The target was a DUF2007 domain-containing protein from Archaea, possibly a single domain of a longer chain. Its binding site lay along strands and adjoining loops, with part of a helix at one side.

Target sequence: MCGNKAAWQIVVDGVESIDLELVGQRIEAAGFEVGIRTRLAWTFSGSADLTLYPSGKLLVKTQDKELAAQIAQDHVNSWVGA

The binder was an antibody Fv, and its heavy and light variable domains began as: VH: QVQLQESGPGLVKPSETLSLTCTVSGFSISKNNWHWVRQAPGKGLEWLGVIFSGEKTIYNTPFTSRLTISVDTSKNQFSLKLSSVTAADTAVYYCARYGDSDGDHWGQGTLVTVSS VL: EIVLTQSPDFQSVTPKEKVTITCRASQSVFTVLHWYQQKPDQSPKLLIKQATELVSGIPSRFSGSGSGTDFTLTINSLEAEDAATYYCQQRFDKTKTFGQGTKLEIK

The predicted pose of the binder on its target:
């Protein structure tokens, strides 16, 4: 996890691409509201603002380090890893 | 199945605080997003605000100084408080969960009248 | 604030006919535009999300199209039960504005 400016970049080891719709639906089910949905990215609002990319990368916009860590675990273990 | 039910006083005096509770059953309130929407008699829908897990709130701009949304996870409830009410705040108030694959869920609505 | 303007405000329609309702946003909301149906004395019900996605359980006679500022809800063969008020809502920004509503009645 990388960030000192209210933005954290989460990269999932061994993953080069994801199904945006499938992973995005899992993020939605976790309580986030999806915003813009394009082939290039999905955005979400919730406990933190998120952007999901086709590579599986997740951008987490928050200054809360512990929240960002929890979201990273959810992403790796539950959203991508489900 | 998820059900939402609004409760609270149907009559509130001007300048006082309107207070409502939404009881959620069939789903844990600690997950998802919980919205308040209102509808003045004979008028359209007006979005008030949302509370997310972790208790982050977003309020519609006209309400940022008067509106508080909060959650009580032990009772599986979330609440609305709207301070300094006037007759313009008379409306049916709905609580709602914005949807996932099976759509959204709304309470049946409760009318609150602001009158002396 | 993003203003959504619906057309028409009111329409009296014959069963089995095609009905088109439009929603115009004062600025682009991309595809973050949803359609609701509200029958008298009932809460709103989501029909279409993200401009074009039919919600599970909603009859296939309903469809949505558009992006940016211009959006359309279509009922391809109106049923009597479709008499209701229809609202568009943008969820692009924090105002999450609804349109003023379009009331459909049966002739």
């Amino acid at each position: 996890m990388c960030g000192n400016k209210a933005a954290w970049q989460i990269v999932v080891d061994g993953v080069e691409s994801i199904d945006l719709e499938l992973v995005g639906q899992r993020i939605e089910a976790a309580g986030f509201e999806v915003g813009i949905r394009t082939r290039l990215a999905w955005t979400f609002s919730g406990s933190a603002d998120l952007t999901l990319y086709p590579s599986g990368k997740l951008l987490v916009k928050t200054q809360d380090k512990e929240l960002a860590a929890q979201i990273a675990q959810d992403h790796v273990n539950s959203w991508v890893g489900a | 199945q998820v059900q939402l039910q609004e409760s609270g006083p149907g009559l509130v005096k001007p300048s006082e605080t309107l207070s409502l509770t939404c009881t959620v059953s069939g789903f844990s309130i600690s997950k998802n997003n919980w919205h308040w929407v209102r509808q003045a008699p004979g008028k359209g829908l007006e979005w008030l605000g949302v509370i997310f897990s972790g208790e982050k709130t977003i309020y519609n701009t006209p309400f940022t100084s008067r509106l508080t949304i909060s959650v009580d996870t032990s009772k599986n409830q979330f609440s609305l408080k709207l301070s300094s009410v006037t007759a313009a705040d008379t409306a049916v108030y709905y609580c709602a969960r914005y949807g996932d694959s099976d759509g959204d869920h709304w309470g049946q609505g409760t009318l609150v009248t602001v009158s002396s | 604030e993003i203003v959504l303007t619906q057309s028409p405000d009111f329409q009296s329609v014959t069963p089995k006919e095609k009905v088109t309702i439009t929603c115009r946003a004062s600025q682009s909301v991309f595809t973050v535009l949803h359609w609701y149906q509200q029958k008298p004395d009932q809460s709103p019900k989501l029909l279409i999300k993200q401009a074009t996605e039919l919600v599970s359980g909603i009859p296939s006679r309903f469809s949505g199209s558009g992006s940016g500022t211009d959006f359309t809800l279509t009922i391809n063969s109106l049923e009597a039960e479709d008499a209701a008020t229809y609202y568009c809502q943008q969820r692009f920004d924090k105002t999450k504005t609804f349109g003023q509503g379009t009331k459909l009645e049966i002739k």

Residues were numbered sequentially along each chain, not by an antibody convention. All structures and outcomes came from computational prediction, and none from an assay.

In the starting model, the heavy chain faced target Glu33 and the stretch from Ser45 to Asp49, while the light chain covered target Gly35, Ile36 and Arg37. Each mutant was built on the running best, initially this design, and compared with it.

Changing heavy lysine 56 to leucine was expected to reduce affinity greatly. From CDR-H2, the lysine had formed a salt bridge with target Asp49 and a hydrogen bond to the backbone of target Gly46. Leucine's hydrocarbon side chain could supply neither, and the mutant could not be placed reliably on the target.

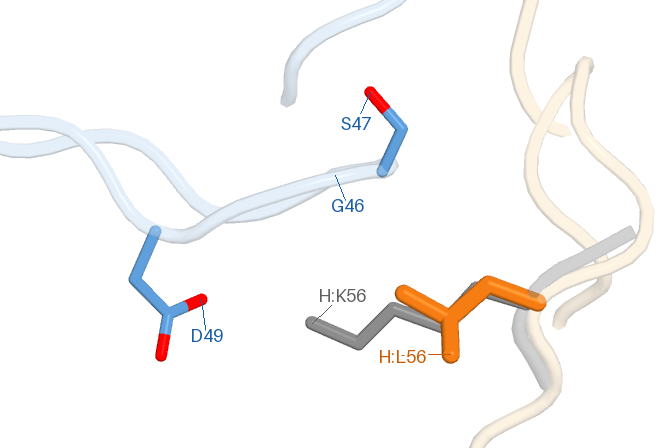
Heavy lysine 56 to leucine, overlaid on the earlier pose, with the old side chain gray, the new one orange, and target Gly46, Ser47 and Asp49 blue. Here and below, any dashes link polar atoms that lie close in one sampled model; only those that persist from model to model count as bonds in the text.

Heavy lysine 56 to tyrosine scored far below the running best, also without a dependable binding geometry. Tyrosine offered a hydroxyl for hydrogen bonding but no positive charge, which suggested that a donor alone was insufficient beside target Asp49.

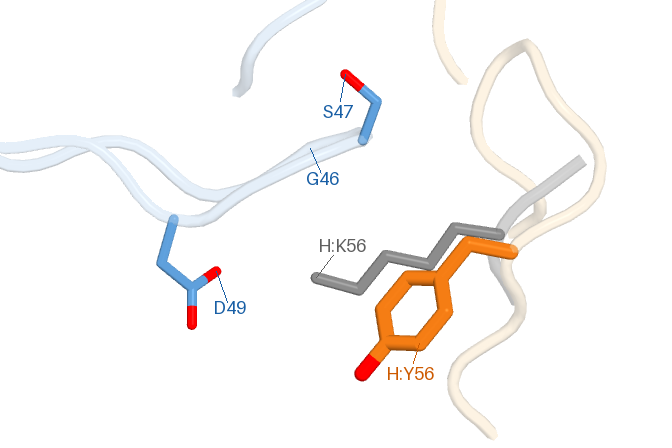
Heavy lysine 56 to tyrosine, overlaid on the earlier pose beside target Gly46, Ser47 and Asp49.

In CDR-L1, light threonine 31 to tyrosine brought a large drop in predicted affinity. The threonine had only grazed target Arg37, and the mutant's placement was uncertain. A bulky ring may not have fitted there, but the contacts did not establish a cause.

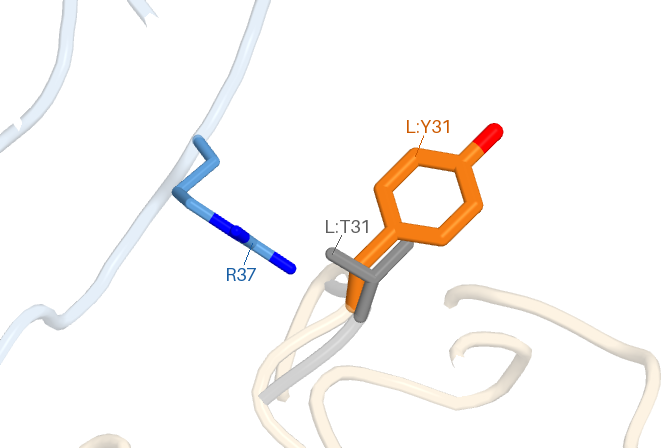
Light threonine 31 to tyrosine, with target Arg37.

The mutation of heavy tyrosine 98 to lysine, in CDR-H3, left expected affinity about unchanged and was not kept. The tyrosine had rested against target Glu33, whereas the lysine found no lasting partner despite its complementary charge. Heavy Asn33, His35 and Phe52 also lost their contacts with that glutamate. Why these losses cost so little was unclear.

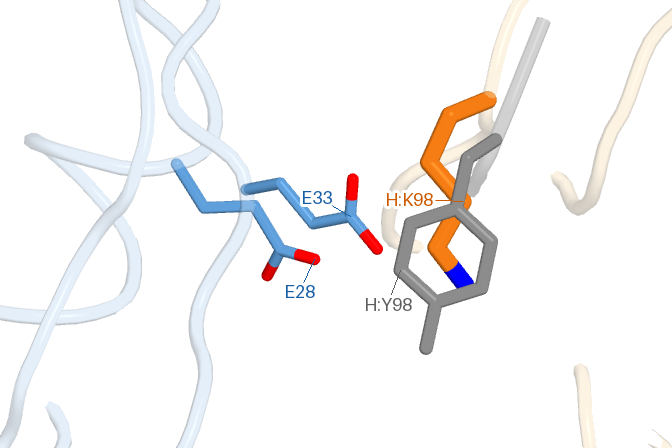
Heavy tyrosine 98 to lysine, with target Glu28 and Glu33.

A mutant combining heavy lysine 31 to serine with heavy tyrosine 98 to histidine scored above the running best and replaced it. In CDR-H1, Lys31 had made no stable contact, while Ser31 brushed target Ala30 and Gly31. Heavy His98 preserved the packing against target Glu33 and added a hydrogen bond to it. A compact ring with a nitrogen donor plausibly suited that carboxylate, although neither mutation was tested alone.

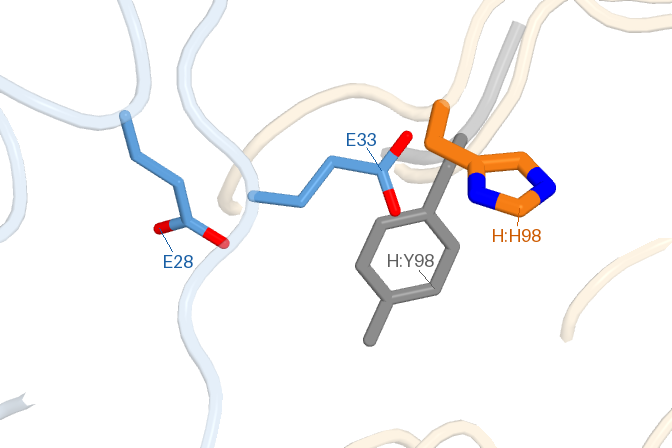
Heavy tyrosine 98 to histidine, with target Glu28 and Glu33.

Together, heavy asparagine 33 to serine and heavy serine 53 to glutamate were expected to reduce affinity sharply. Asn33 in CDR-H1 had lain against target Glu33, and Ser53 in CDR-H2 had lightly touched target Ser47. No trustworthy complex emerged. The shorter serine may have given up packing, or the new glutamate may have been repelled by this acidic region of the target.

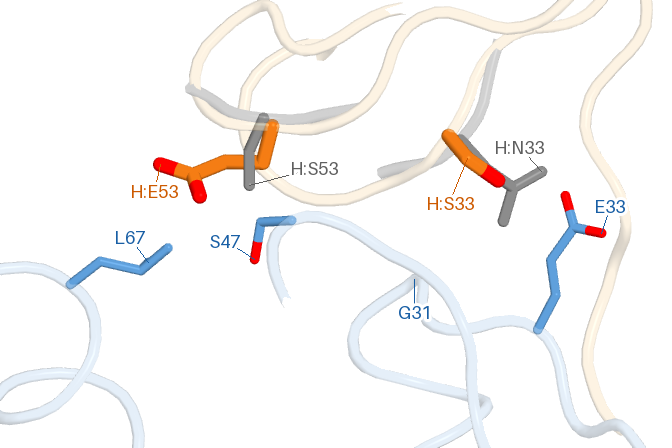
Heavy asparagine 33 to serine and serine 53 to glutamate, overlaid on the earlier pose near target Gly31, Glu33 and Ser47.

Light glutamine 50 to tyrosine scored below the running best. This CDR-L2 glutamine had hydrogen-bonded to the backbone of target Gly35 and leaned on Arg37. Tyrosine kept those interactions, packed against target Gly35 and bonded to the backbone of target Val34 as well, but heavy Asn33 lost its packing on target Glu33. The larger ring perhaps gained local contacts at the expense of the overall fit.

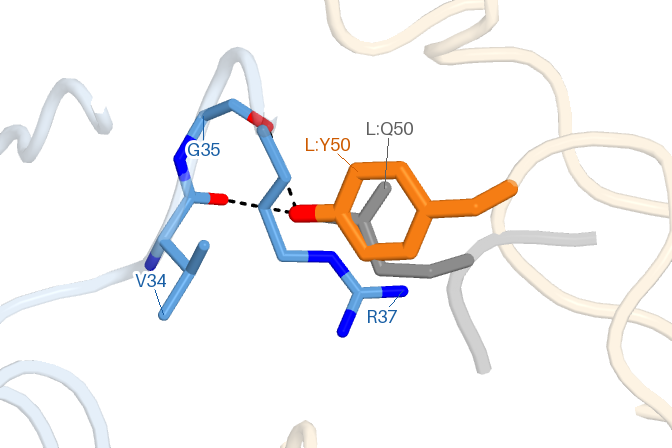
Light glutamine 50 to tyrosine, with target Val34, Gly35 and Arg37.

Pairing heavy glycine 99 to alanine with light phenylalanine 30 to leucine lowered predicted affinity. The alanine in CDR-H3 skimmed target Glu28, as glycine had, and the leucine in CDR-L1 still packed against target Ile36. The contacts thus offered no clear explanation. Either a smaller hydrophobic surface or a less flexible heavy loop could have been responsible.

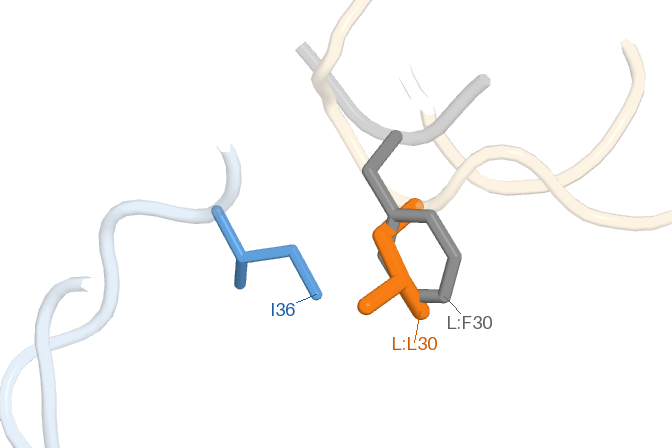
Light phenylalanine 30 to leucine, with target Ile36.

Heavy lysine 56 to arginine was expected to enhance affinity, and it joined heavy Ser31 and His98 in the running best. Like the lysine just before it, arginine formed a salt bridge with target Asp49, bonded to the Gly46 backbone and lay against Ser47. With the partners unchanged, the gain may have come from the broad guanidinium group, which could engage both carboxylate and backbone with better geometry.

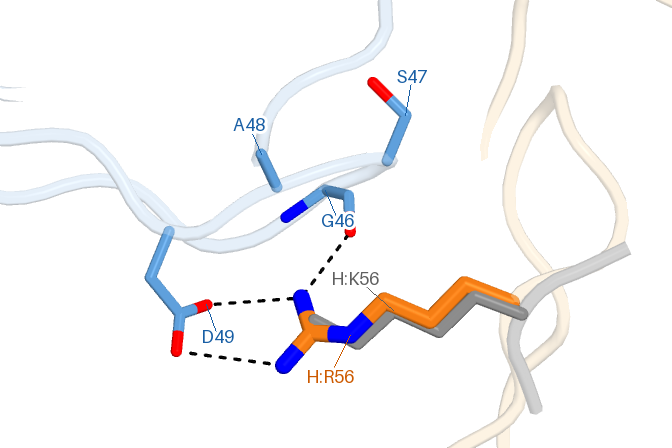
Heavy lysine 56 to arginine, with target Gly46, Ser47, Ala48 and Asp49.

The mutant with heavy asparagine 32 to histidine and light glutamate 53 to glutamine scored below the new running best. In CDR-H1, the asparagine had grazed target Gly31, and histidine extended this faint contact to Ala29. In CDR-L2, the salt bridge to target Arg37 became a hydrogen bond from neutral glutamine. Elsewhere, heavy Asn33 lost a hydrogen bond to the target Gly31 backbone. Heavy Asp100 exchanged packing on target Glu28 for a backbone hydrogen bond, and gained packing on target Val34 and a salt bridge to Arg37. Losing the light-chain charge was a plausible cost, but it could not be separated from the histidine's effect.

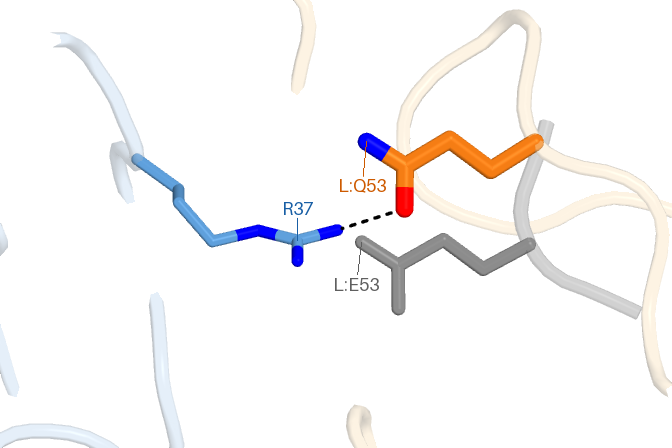
Light glutamate 53 to glutamine, with target Arg37.

With heavy asparagine 33 to tyrosine and heavy valine 50 to tyrosine, expected affinity fell steeply. The asparagine had bonded to the target Gly31 backbone and packed against target Glu33, which the CDR-H2 valine only just reached. The mutant had no well-defined placement, possibly because two large rings crowded the space around that glutamate.

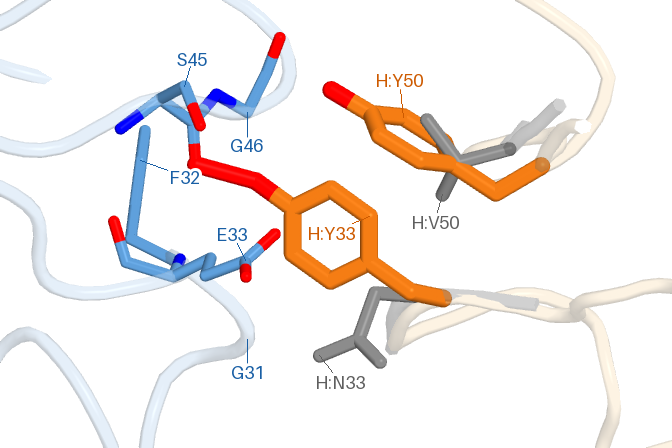
Heavy asparagine 33 to tyrosine and valine 50 to tyrosine, with target Gly31, Phe32, Glu33, Ser45 and Gly46.

Heavy phenylalanine 52 to leucine was expected to reduce affinity. The CDR-H2 ring had spanned target Glu33, Ser45 and Gly46, whereas leucine reached only Gly46. Its neighbors rearranged: among other shifts, heavy Asn33 moved its hydrogen bond from the backbone of target Gly31 to that of Ser45, and heavy Ser53 bonded to the backbone of target Ser47 as heavy Arg56 lost its packing there. The new contacts apparently did not make up for a broad aromatic face.

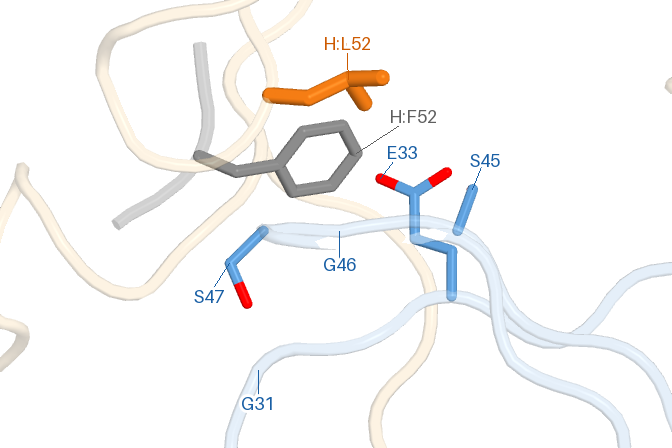
Heavy phenylalanine 52 to leucine, with target Gly31, Glu33, Ser45, Gly46 and Ser47.

Mutating heavy arginine 56 to glycine put the design far below the running best and left its position on the target unresolved. Glycine had no side chain with which to reproduce arginine's contacts with target Gly46, Ser47 and Asp49, and it may also have loosened the loop.

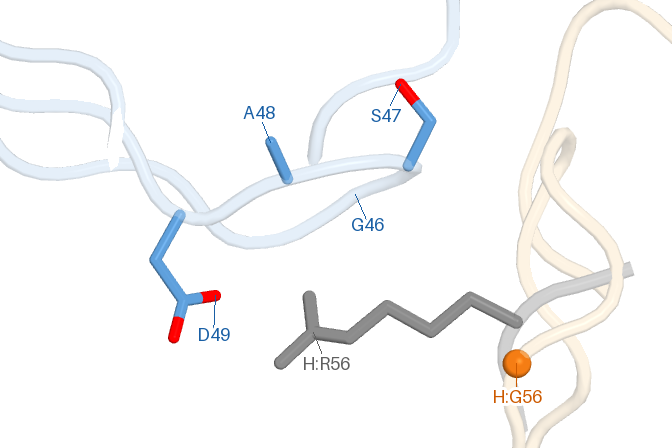
Heavy arginine 56 to glycine, overlaid on the earlier pose beside target Gly46 through Asp49.

Heavy serine 31 to isoleucine, combined with heavy asparagine 33 to tyrosine, was expected to reduce affinity severely. Small polar residues near target Ala30, Gly31 and Glu33 had given way to bulkier ones, and no reliable complex was obtained. Both mutants containing heavy Tyr33 had now fared very poorly, which cast suspicion on it, though each carried another mutation.

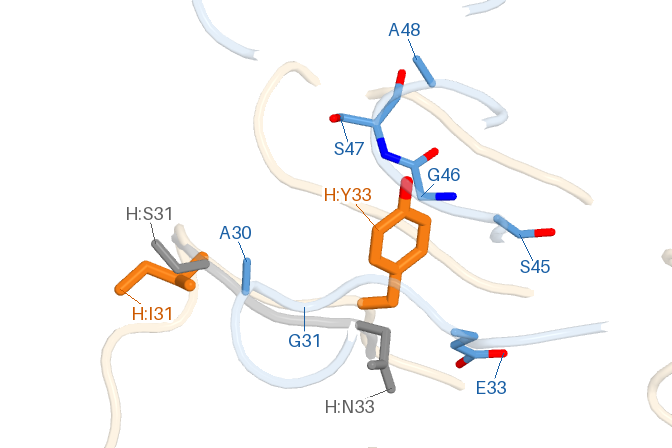
Heavy serine 31 to isoleucine and asparagine 33 to tyrosine, overlaid on the earlier pose near target Ala30, Gly31, Glu33 and Ser45 through Ala48.

Heavy arginine 56 to glutamine scored far below the running best, and its binding geometry was uncertain. Glutamine could in principle have donated a hydrogen bond to target Gly46, but it could not form the salt bridge with Asp49. As with leucine, tyrosine and glycine, the missing positive charge was the likeliest cause.

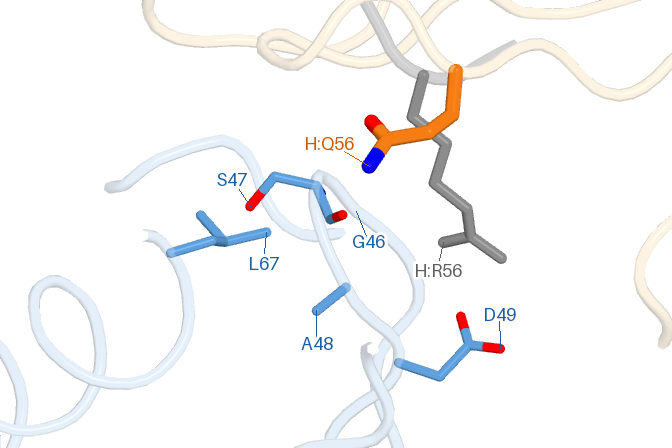
Heavy arginine 56 to glutamine, overlaid on the earlier pose beside target Gly46 through Asp49.

For light glutamine 50 to aspartate, the predicted loss of affinity was large. Aspartate still packed against target Arg37 and now formed a salt bridge with it, while light Lys49 gained one with target Glu28. However, the hydrogen bond to the target Gly35 backbone disappeared. Since tyrosine had kept that bond and still fallen short, glutamine seemed to offer both suitable bonding and a suitable size.

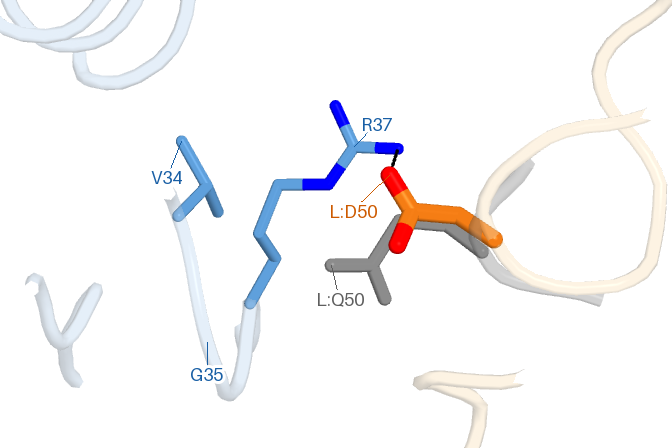
Light glutamine 50 to aspartate, with target Val34, Gly35 and Arg37.

A mutant carrying heavy serine 31 to proline and heavy arginine 56 to tyrosine scored far below the running best and could not be positioned with confidence. Proline may have constrained CDR-H1 where serine had brushed target Ala30 and Gly31. Tyrosine removed the charge facing target Asp49, and had already been very costly on its own when it replaced lysine.

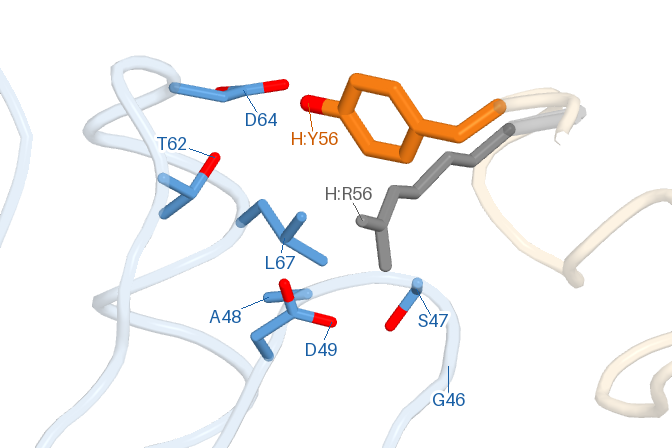
Heavy arginine 56 to tyrosine, overlaid on the earlier pose beside target Gly46 through Asp49.

Heavy phenylalanine 52 to tyrosine was expected to enhance affinity and was kept. The ring stayed against target Ser45 and Gly46, while packing on target Glu33 gave way to a hydrogen bond. Heavy Asn33 lost its bond to target Gly31, and heavy Asp100 traded packing on target Glu28 for a backbone hydrogen bond, adding contact with Val34 and a salt bridge to Arg37. The same shifts had appeared in a lower-scoring mutant, so the new hydroxyl's bond was the more persuasive explanation.

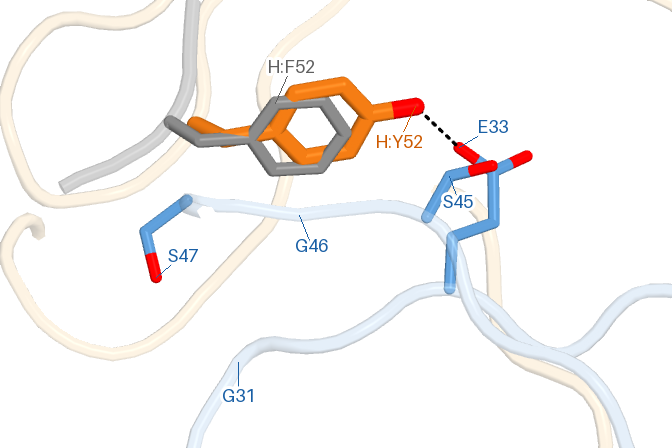
Heavy phenylalanine 52 to tyrosine, with target Gly31, Glu33, Ser45, Gly46 and Ser47.

This mutant was the best overall, scoring far above the start with a confidently modelled interface. It carried four heavy-chain mutations: lysine 31 to serine, phenylalanine 52 to tyrosine, lysine 56 to arginine and tyrosine 98 to histidine.

Final sequence: VH: QVQLQESGPGLVKPSETLSLTCTVSGFSISSNNWHWVRQAPGKGLEWLGVIYSGERTIYNTPFTSRLTISVDTSKNQFSLKLSSVTAADTAVYYCARHGDSDGDHWGQGTLVTVSS VL: EIVLTQSPDFQSVTPKEKVTITCRASQSVFTVLHWYQQKPDQSPKLLIKQATELVSGIPSRFSGSGSGTDFTLTINSLEAEDAATYYCQQRFDKTKTFGQGTKLEIK

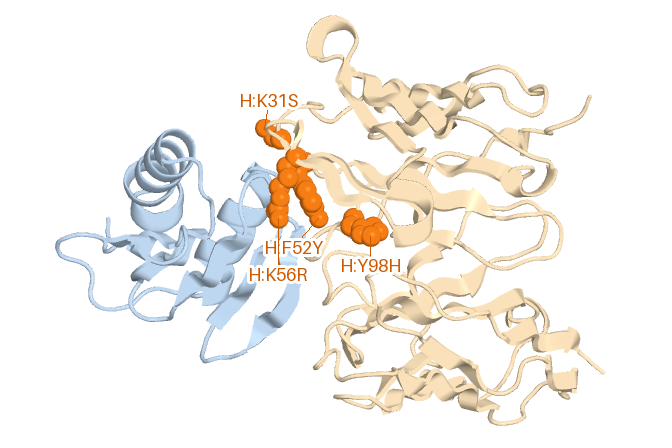
The whole final complex, with the target pale blue, the binder pale orange, and side chains that differed from the start as orange spheres.

Taken together, the predictions most clearly favored a long, positive side chain at heavy 56, preferably arginine, facing target Asp49 and the Gly46 backbone. Around target Glu33 they favored rings able to donate hydrogen bonds, namely heavy His35, Tyr52 and His98, with compact heavy Asn33 alongside. In the best model, heavy Ser31 bonded backbone to backbone with target Gly31, and heavy Asp100 and Ser101 hydrogen-bonded to target Glu28, despite the nearby like charges of heavy Asp100 and Asp102.

On the light chain, the favored arrangement placed hydrophobic Phe30, Val32 and Phe92 against target Ile36, the amide of light Gln50 at the target Gly35 backbone, and acidic light Glu53 opposite target Arg37. The predictions disfavored neutral residues at heavy 56, leucine in place of the ring at heavy 52, tyrosine at light 31, and tyrosine or aspartate at light 50. More tentatively, because the evidence came from paired mutations, they argued against resizing heavy Asn33, shrinking light Phe30 or neutralizing light Glu53.